# Fitting an antibody to a DUF2249 surface

Acidic side chains prefer water, while hydrophobic ones prefer to be covered. This site on a DUF2249 domain-containing protein from Pannonibacter mixes the two across a loop and a helix, and a binder must accommodate both.

Target sequence: MTVPQFETIPAIDVCGLPCVIRRALVCETFDALQPGGFFDLVNDRDPSPLKAQFAQRSVAGFTWDILESGPQIWRVRIGRP

Starting antibody Fv: VH: QVQLQESGPGLVKPSETLSLTCTVSGFSLIGQFLHWVRQAPGKGLEWLGVIISNIYRKYNTPFTSRLTISVDTSKNQFSLKLSSVTAADTAVYYCARLDSVNPDHWGQGTLVTVSS VL: EIVLTQSPDFQSVTPKEKVTITCRASQSVRNRLHWYQQKPDQSPKLLIKHATELESGIPSRFSGSGSGTDFTLTINSLEAEDAATYYCQQDYTSQYTFGQGTKLEIK

Structure prediction before any mutation:
Amino acid sequence: MTVPQFETIPAIDVCGLPCVIRRALVCETFDALQPGGFFDLVNDRDPSPLKAQFAQRSVAGFTWDILESGPQIWRVRIGRP
Amino acid sequence: QVQLQESGPGLVKPSETLSLTCTVSGFSLIGQFLHWVRQAPGKGLEWLGVIISNIYRKYNTPFTSRLTISVDTSKNQFSLKLSSVTAADTAVYYCARLDSVNPDHWGQGTLVTVSS
Amino acid sequence: EIVLTQSPDFQSVTPKEKVTITCRASQSVRNRLHWYQQKPDQSPKLLIKHATELESGIPSRFSGSGSGTDFTLTINSLEAEDAATYYCQQDYTSQYTFGQGTKLEIK
């Protein structure tokens, strides 16, 4: 039995979700990444506060590559080194 | 290749519970927006609800007292239970991954008839 | 709840004509308005996302415009295969809604 083929980079659109749910979803998705893995976050506002909250989590680093910077949509690629 | 497939009984008696399962392949359910949508014969699309992992559920307001959506990530499945059904619940039921930033994927739909 | 109202409900059209379908939201959804096509006995298929973005694999004769509360789907030079029902859908709020649908038939 082979492991199902997954899409390489799922995008997670958190527009319309409550703030606490956005953070929980980002954390769950990040924690499921293998080293070197990525996902794209799509947000309807500047995610800088979310980045700050995420950075306050324990130890392991993360990458944060801005792909689109408003004013309608912010897109950030979040990676696990 | 992404696939979603609805399964469950095609006939349900009034007042009983409609129960459907969507079996998913080609992507991990973690972090994905998983929806149920239905369409009564000859009518338009009606959104029922969404589940995202075990973090978030949202149900369309008229269904909040009767609808349960759940997910089993180990089986790559998510499910729908609609209690106390009537003839008005007769419809084609679709499961789908919809988030507007990824390509949409729909199951083929399964007709559920509520009849004595 | 955001109500989406489409116009017209039904239209009989001739091939190669330009077809315009409108969708009006009861309150602003910004650009979070999407268009689906559904052919008889088939699942819906996404055509346009975020009001104007054509999905991969969808013919360029389809286009979308608008923002806020007023949106339009346009089919330039209609083809016979475009006979279908079209739905607008919003995900601006967590309670998704669909328009009532617009059915296009070929004369």
């Amino acid at each position: 039995m082979t492991v199902p083929q997954f899409e390489t980079i799922p995008a997670i659109d958190v527009c319309g979700l409550p703030c606490v749910i956005r953070r929980a979803l980002v954390c769950e998705t990040f924690d499921a990444l293998q080293p070197g893995g990525f996902f794209d976050l799509v947000n309807d506002r500047d995610p800088s506060p979310l980045k700050a909250q995420f950075a306050q989590r324990s130890v392991a680093g993360f990458t944060w590559d801005i792909l689109e910077s408003g004013p309608q949509i912010w897109r950030v690629r979040i990676g696990r080194p | 290749q992404v696939q979603l497939q609805e399964s469950g009984p095609g006939l349900v008696k009034p007042s009983e519970t409609l129960s459907l399962t969507c079996t998913v392949s080609g992507f991990s359910l973690i972090g994905q927006f998983l929806h149920w949508v239905r369409q009564a014969p000859g009518k338009g699309l009606e959104w029922l609800g969404v589940i995202i992992s075990n973090i978030y559920r949202k149900y369309n307001t008229p269904f909040t007292s009767r609808l349960t959506i759940s997910v089993d990530t180990s089986k790559n499945q998510f499910s729908l239970k609609l209690s106390s059904v009537t003839a008005a619940d007769t419809a084609v039921y679709y499961c789908a991954r919809l988030d507007s930033v990824n390509p949409d994927h729909w199951g083929q739909g399964t007709l559920v008839t509520v009849s004595s | 709840e955001i109500v989406l109202t489409q116009s017209p409900d039904f239209q009989s059209v001739t091939p190669k004509e330009k077809v315009t379908i409108t969708c009006r939201a009861s309150q602003s959804v910004r650009n979070r308005l999407h268009w689906y096509q559904q052919k008889p006995d088939q699942s819906p298929k996404l055509l346009i996302k975020h009001a104007t973005e054509l999905e991969s694999g969808i013919p360029s004769r389809f286009s979308g415009s608008g923002s806020g509360t007023d949106f339009t789907l346009t089919i330039n030079s209609l083809e016979a295969e475009d006979a279908a029902t079209y739905y607008c859908q919003q995900d601006y709020t967590s309670q998704y809604t669909f328009g009532q649908g617009t059915k296009l038939e070929i004369k």

HC and LC mark the antibody's heavy and light chains, and numbering runs sequentially along each chain shown. All structures and binding effects here are computed, with no experimental measurements behind them. Each design is compared with the working design, the best so far.

## The target's helix and loop

The first design makes HC Ile55→Tyr in CDR-H2, where isoleucine rests against Ile21, Ala24, Leu25 and Glu28 of the target helix. For this mutation, the model expects binding to fall. The tyrosine cannot be placed reliably, so we can only infer that its large ring suits the patch poorly. Ile55 stays.

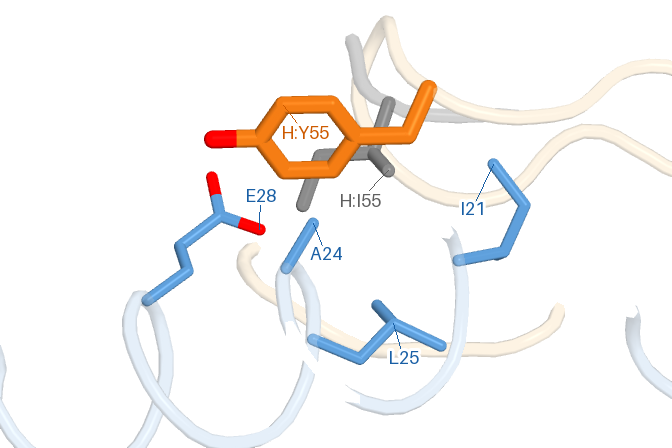
HC Ile55→Tyr, with the old side chain gray, the new one orange, and target Ile21, Ala24, Leu25 and Glu28 blue. In every panel, a dashed line is a polar contact in that particular model; some don't hold up in repeat predictions, and the text doesn't count them.

HC Phe33→Tyr adds a hydroxyl to a CDR-H1 ring that touches target Asp13, Leu17 and Leu25. This variant is predicted to bind far better, and it becomes the working design. Tyrosine stays against Asp13 and hydrogen-bonds to its backbone, giving up the leucines. Elsewhere, HC Ile30 reaches target Thr29 and HC Gln32 reaches target Pro10, while LC Arg32 leaves target Cys15. The likely benefit is a partner for the loop's polar backbone, which phenylalanine cannot supply.

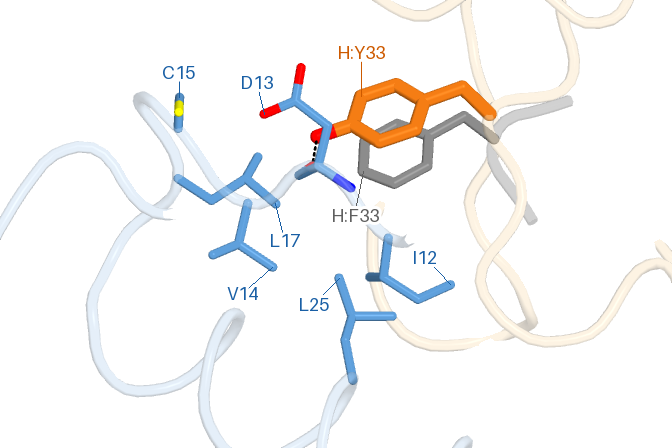
HC Phe33→Tyr beside target Asp13, Cys15, Leu17 and Leu25.

HC Phe27→Tyr makes the same change to a ring that only grazes target Pro10. Predicted affinity, relative to the working design, is maintained. Tyrosine lies more fully against Pro10, but this contact apparently adds little, and Phe27 is kept.

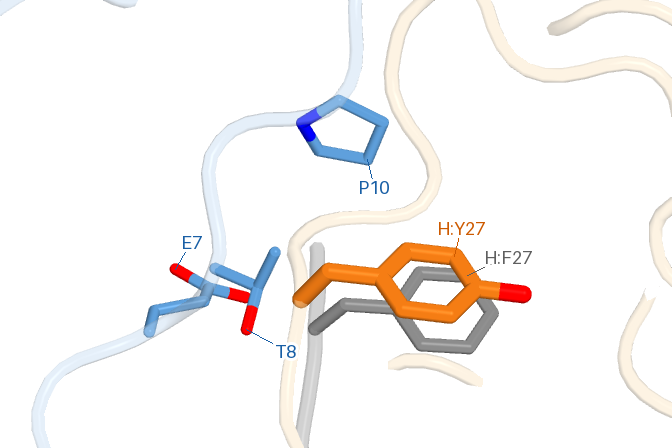
HC Phe27→Tyr near target Glu7, Thr8 and Pro10.

HC Ile30→Glu replaces a side chain lying against target Glu28, Thr29 and Ala32. The model expects binding to fall sharply. The glutamate's position is uncertain, but exchanging a hydrophobic contact for a negative charge near Glu28 plausibly costs packing and adds repulsion. Ile30 stays.

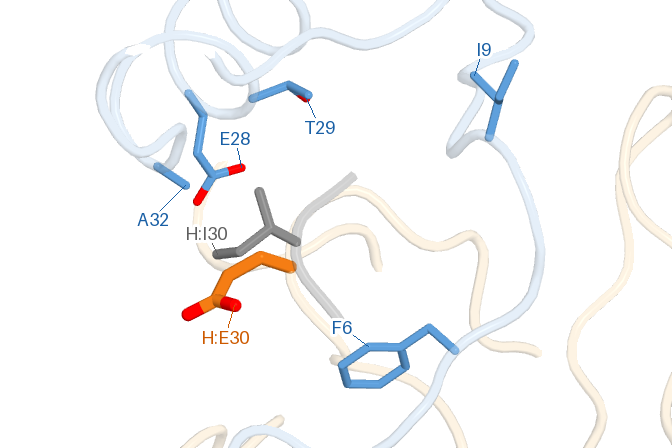
HC Ile30→Glu beside target Glu28, Thr29 and Ala32.

HC Tyr33→Asn removes the ring that touches target Asp13 and bonds to its backbone. For this variant, the modelled interface binds better, and Asn33 is carried forward. Asparagine still bonds to that backbone, although both it and HC Val101 lack the earlier packing against Asp13. This suggests that the polar contact matters more than the ring, though the contacts do not explain why asparagine beats tyrosine.

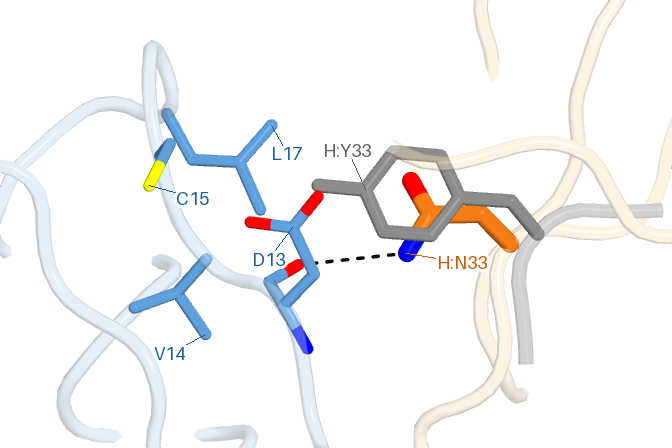
HC Tyr33→Asn beside target Asp13, Val14, Cys15 and Leu17.

HC Ser100→Pro alters a CDR-H3 residue that hydrogen-bonds to target Asp13 through both side chain and backbone. Predicted affinity decreases, so serine stays. Proline makes no lasting target contact, and HC Asp99 loses its packing against Asp13 while HC Val101 regains its own. Proline has neither a hydroxyl nor a backbone NH to donate, which probably explains the loss.

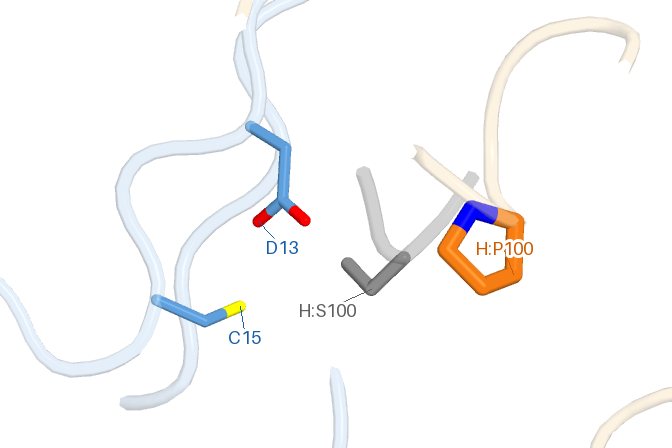
HC Ser100→Pro near target Asp13 and Cys15.

## The edge of CDR-H1

HC Phe27→Met substitutes a flexible chain for the ring, which in the working design now rests on target Pro10. The model expects binding to hold. Methionine finds no consistent partner, again suggesting that this contact counts for little. Phe27 remains.

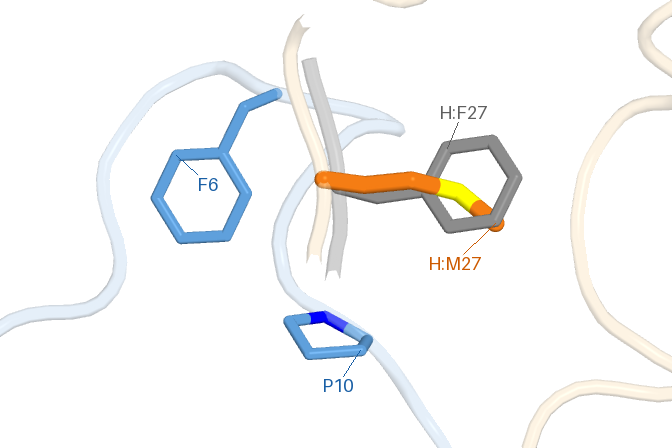
HC Phe27→Met near target Phe6 and Pro10.

HC Gly26→Leu adds a hydrophobic side chain where glycine has no regular contact with the target. The variant is predicted to bind about as well. Leucine brushes target Phe6, and HC Asn76 settles against the same ring, but these contacts may be too peripheral to help. Gly26 is kept.

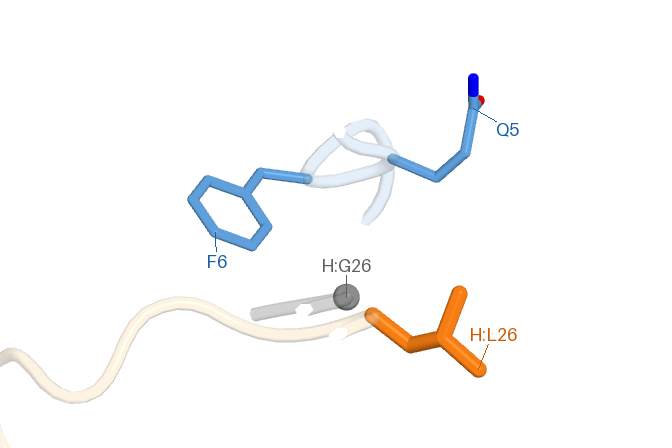
HC Gly26→Leu near target Gln5 and Phe6.

## CDR-H2 and target Glu28

HC Ser53→Glu replaces a hydroxyl that hydrogen-bonds to target Glu28. Computed affinity decreases greatly. The new carboxylate sits close to that of Glu28, and HC Ile30 loses its contact with that residue. A favorable bond has probably given way to repulsion, and serine stays.

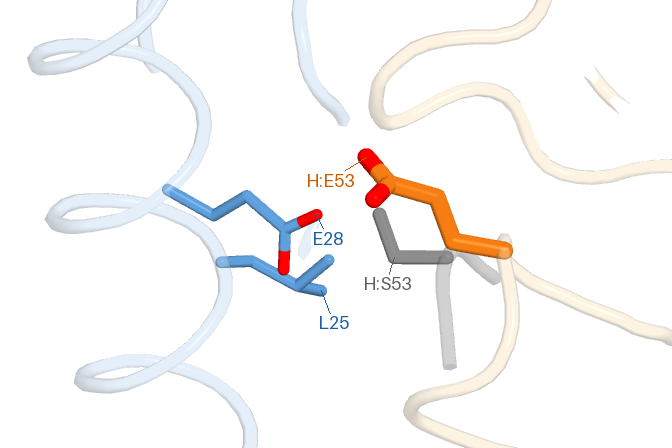
HC Ser53→Glu beside target Leu25 and Glu28.

HC Ser53→Val exchanges the same hydrogen-bonding serine for an uncharged, branched residue. The model expects binding to fall steeply, and the mutation is dropped. No dependable structure emerges for the valine. Since neither replacement can normally donate a side-chain hydrogen bond and both are bulkier, the position seems to need a small donor.

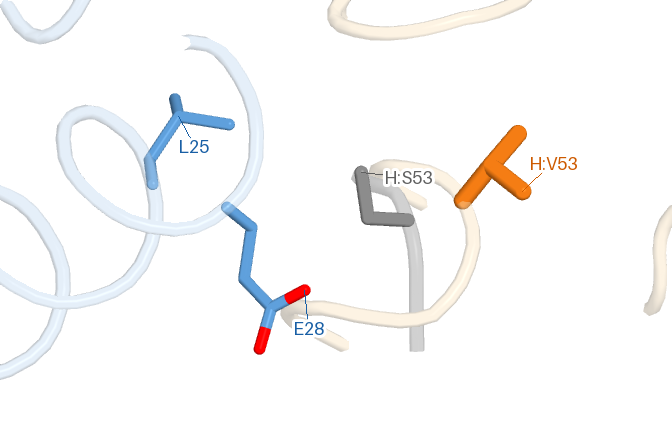
HC Ser53→Val beside target Leu25 and Glu28.

## CDR-H1 along the target loop

HC Gly26→His puts a polar ring where glycine lacks a stable target partner. The modelled interface binds much as before. Histidine only skims target Glu7, presumably too lightly to matter, and glycine remains.

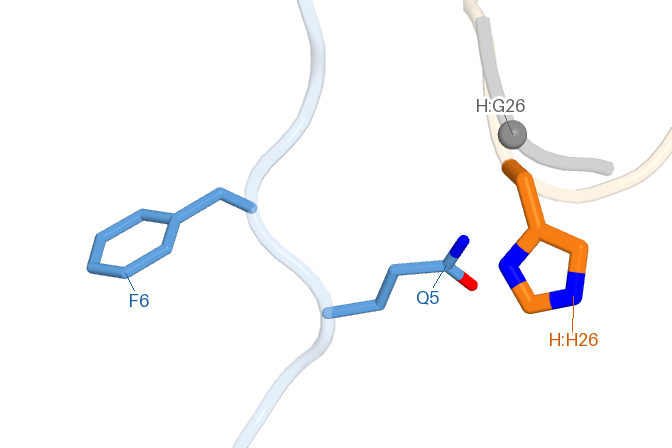
HC Gly26→His near target Gln5 and Phe6.

HC Asn33→Arg replaces the amide bonded to the backbone of target Asp13 with a long, positive side chain. Predicted affinity increases, and Arg33 enters the working design. Arginine hydrogen-bonds to the backbones of target Asp13 and Cys15, forms a salt bridge with Asp13, and lies against Asp13 and Leu17. Its reach, charge and multiple donors likely outweigh the loss of a hydrogen bond from HC Gln32 to the backbone of target Ala11.

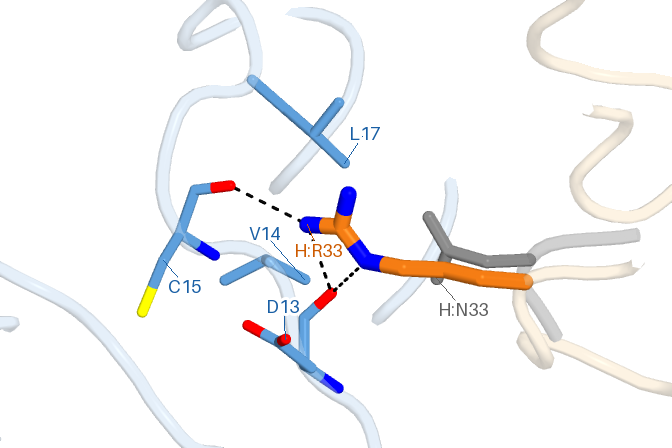
HC Asn33→Arg beside target Asp13, Val14, Cys15 and Leu17.

## CDR-L3 and the heavy-chain rim

LC Asp91→Ser removes an acid that lies near target Asp13 in the starting complex but has no persistent target contact in the working design. The model expects binding to hold. Serine makes no firm contact either, so there is probably little repulsion left to relieve. Asp91 stays.

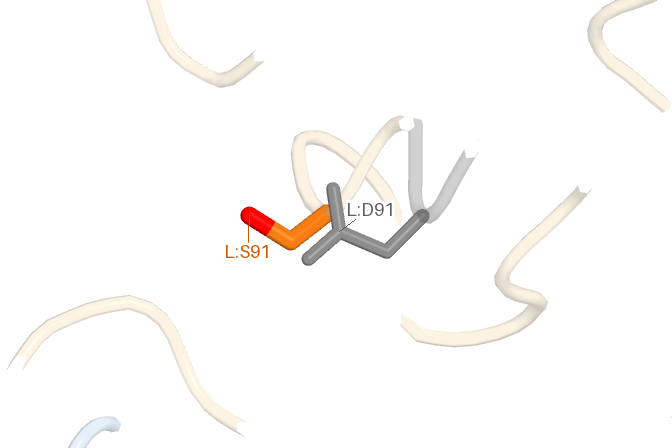
LC Asp91→Ser, with no target residue near enough to draw.

LC Tyr92→Lys places a positive charge next door, where tyrosine does not reliably touch the target. This variant is predicted to bind about equally well. Lysine also finds no partner and is presumably too far from the target's acids. Tyr92 is retained.

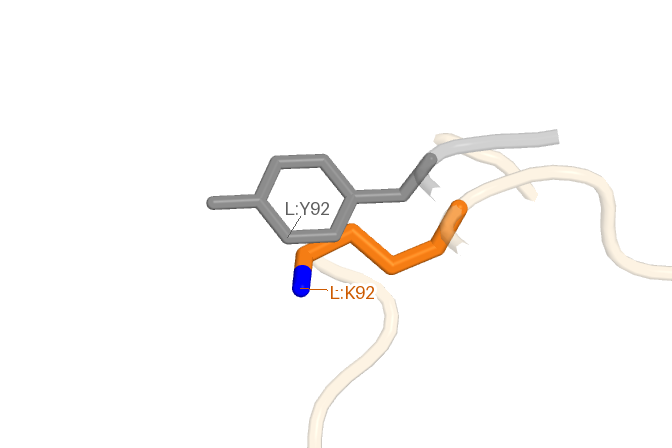
LC Tyr92→Lys, with no target residue near enough to draw.

HC Gly26→Asn changes a glycine that now lightly touches target Glu7. Predicted affinity is maintained, and glycine is kept. Asparagine forms no lasting contact, consistent with a tolerant rim position.

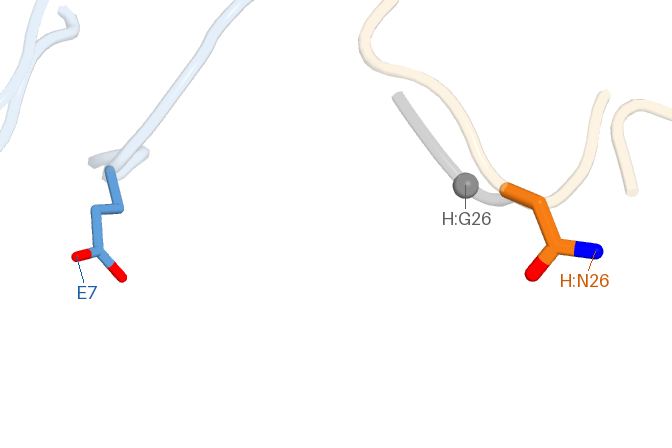
HC Gly26→Asn near target Glu7.

## The whole interface

The best design differs from the start only by HC Phe33→Arg, reached through tyrosine and asparagine. It is predicted to bind far better than the start, and its interface is modelled with confidence.

Final sequence: VH: QVQLQESGPGLVKPSETLSLTCTVSGFSLIGQRLHWVRQAPGKGLEWLGVIISNIYRKYNTPFTSRLTISVDTSKNQFSLKLSSVTAADTAVYYCARLDSVNPDHWGQGTLVTVSS VL: EIVLTQSPDFQSVTPKEKVTITCRASQSVRNRLHWYQQKPDQSPKLLIKHATELESGIPSRFSGSGSGTDFTLTINSLEAEDAATYYCQQDYTSQYTFGQGTKLEIK

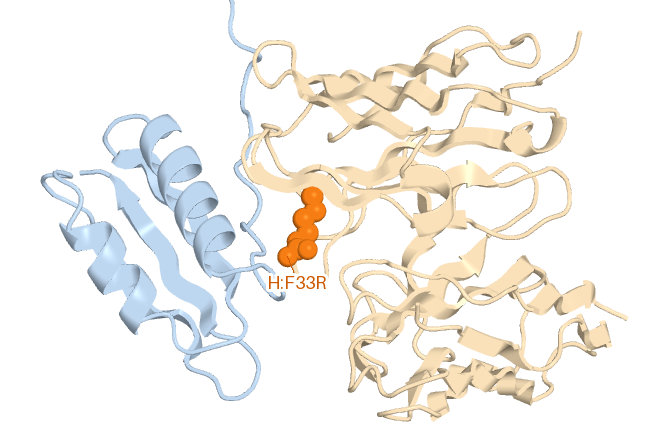
The final complex, with the target pale blue, the binder pale orange and the changed side chain, HC Arg33, as orange spheres.

At the target loop, the predictions favor a hydrogen-bond donor at HC position 33. Arginine is the best of those tried, engaging both the backbone and the charge of target Asp13. Nearby, serine is preferred to proline at HC position 100, although its bonds to Asp13 do not appear in the final model. HC Gln32 and Asn102 bond to the backbones of target Pro10 and Ala11, respectively, but their contributions are untested.

At the helix, the predictions favor keeping hydrophobic HC Ile30 and Ile55, with the small hydroxyl of HC Ser53 serving target Glu28. HC Ile52 and Tyr56, also untested, together cover target Leu17, Ile21 and Leu25. The changes to avoid are glutamate at HC position 30 or 53, valine at 53, and bulky tyrosine at 55. The mutations tried at HC positions 26 and 27 and LC positions 91 and 92 make little predicted difference. This target appears to want hydrogen-bond donors at its two central acids, with well-fitted hydrophobic side chains over the surface between them.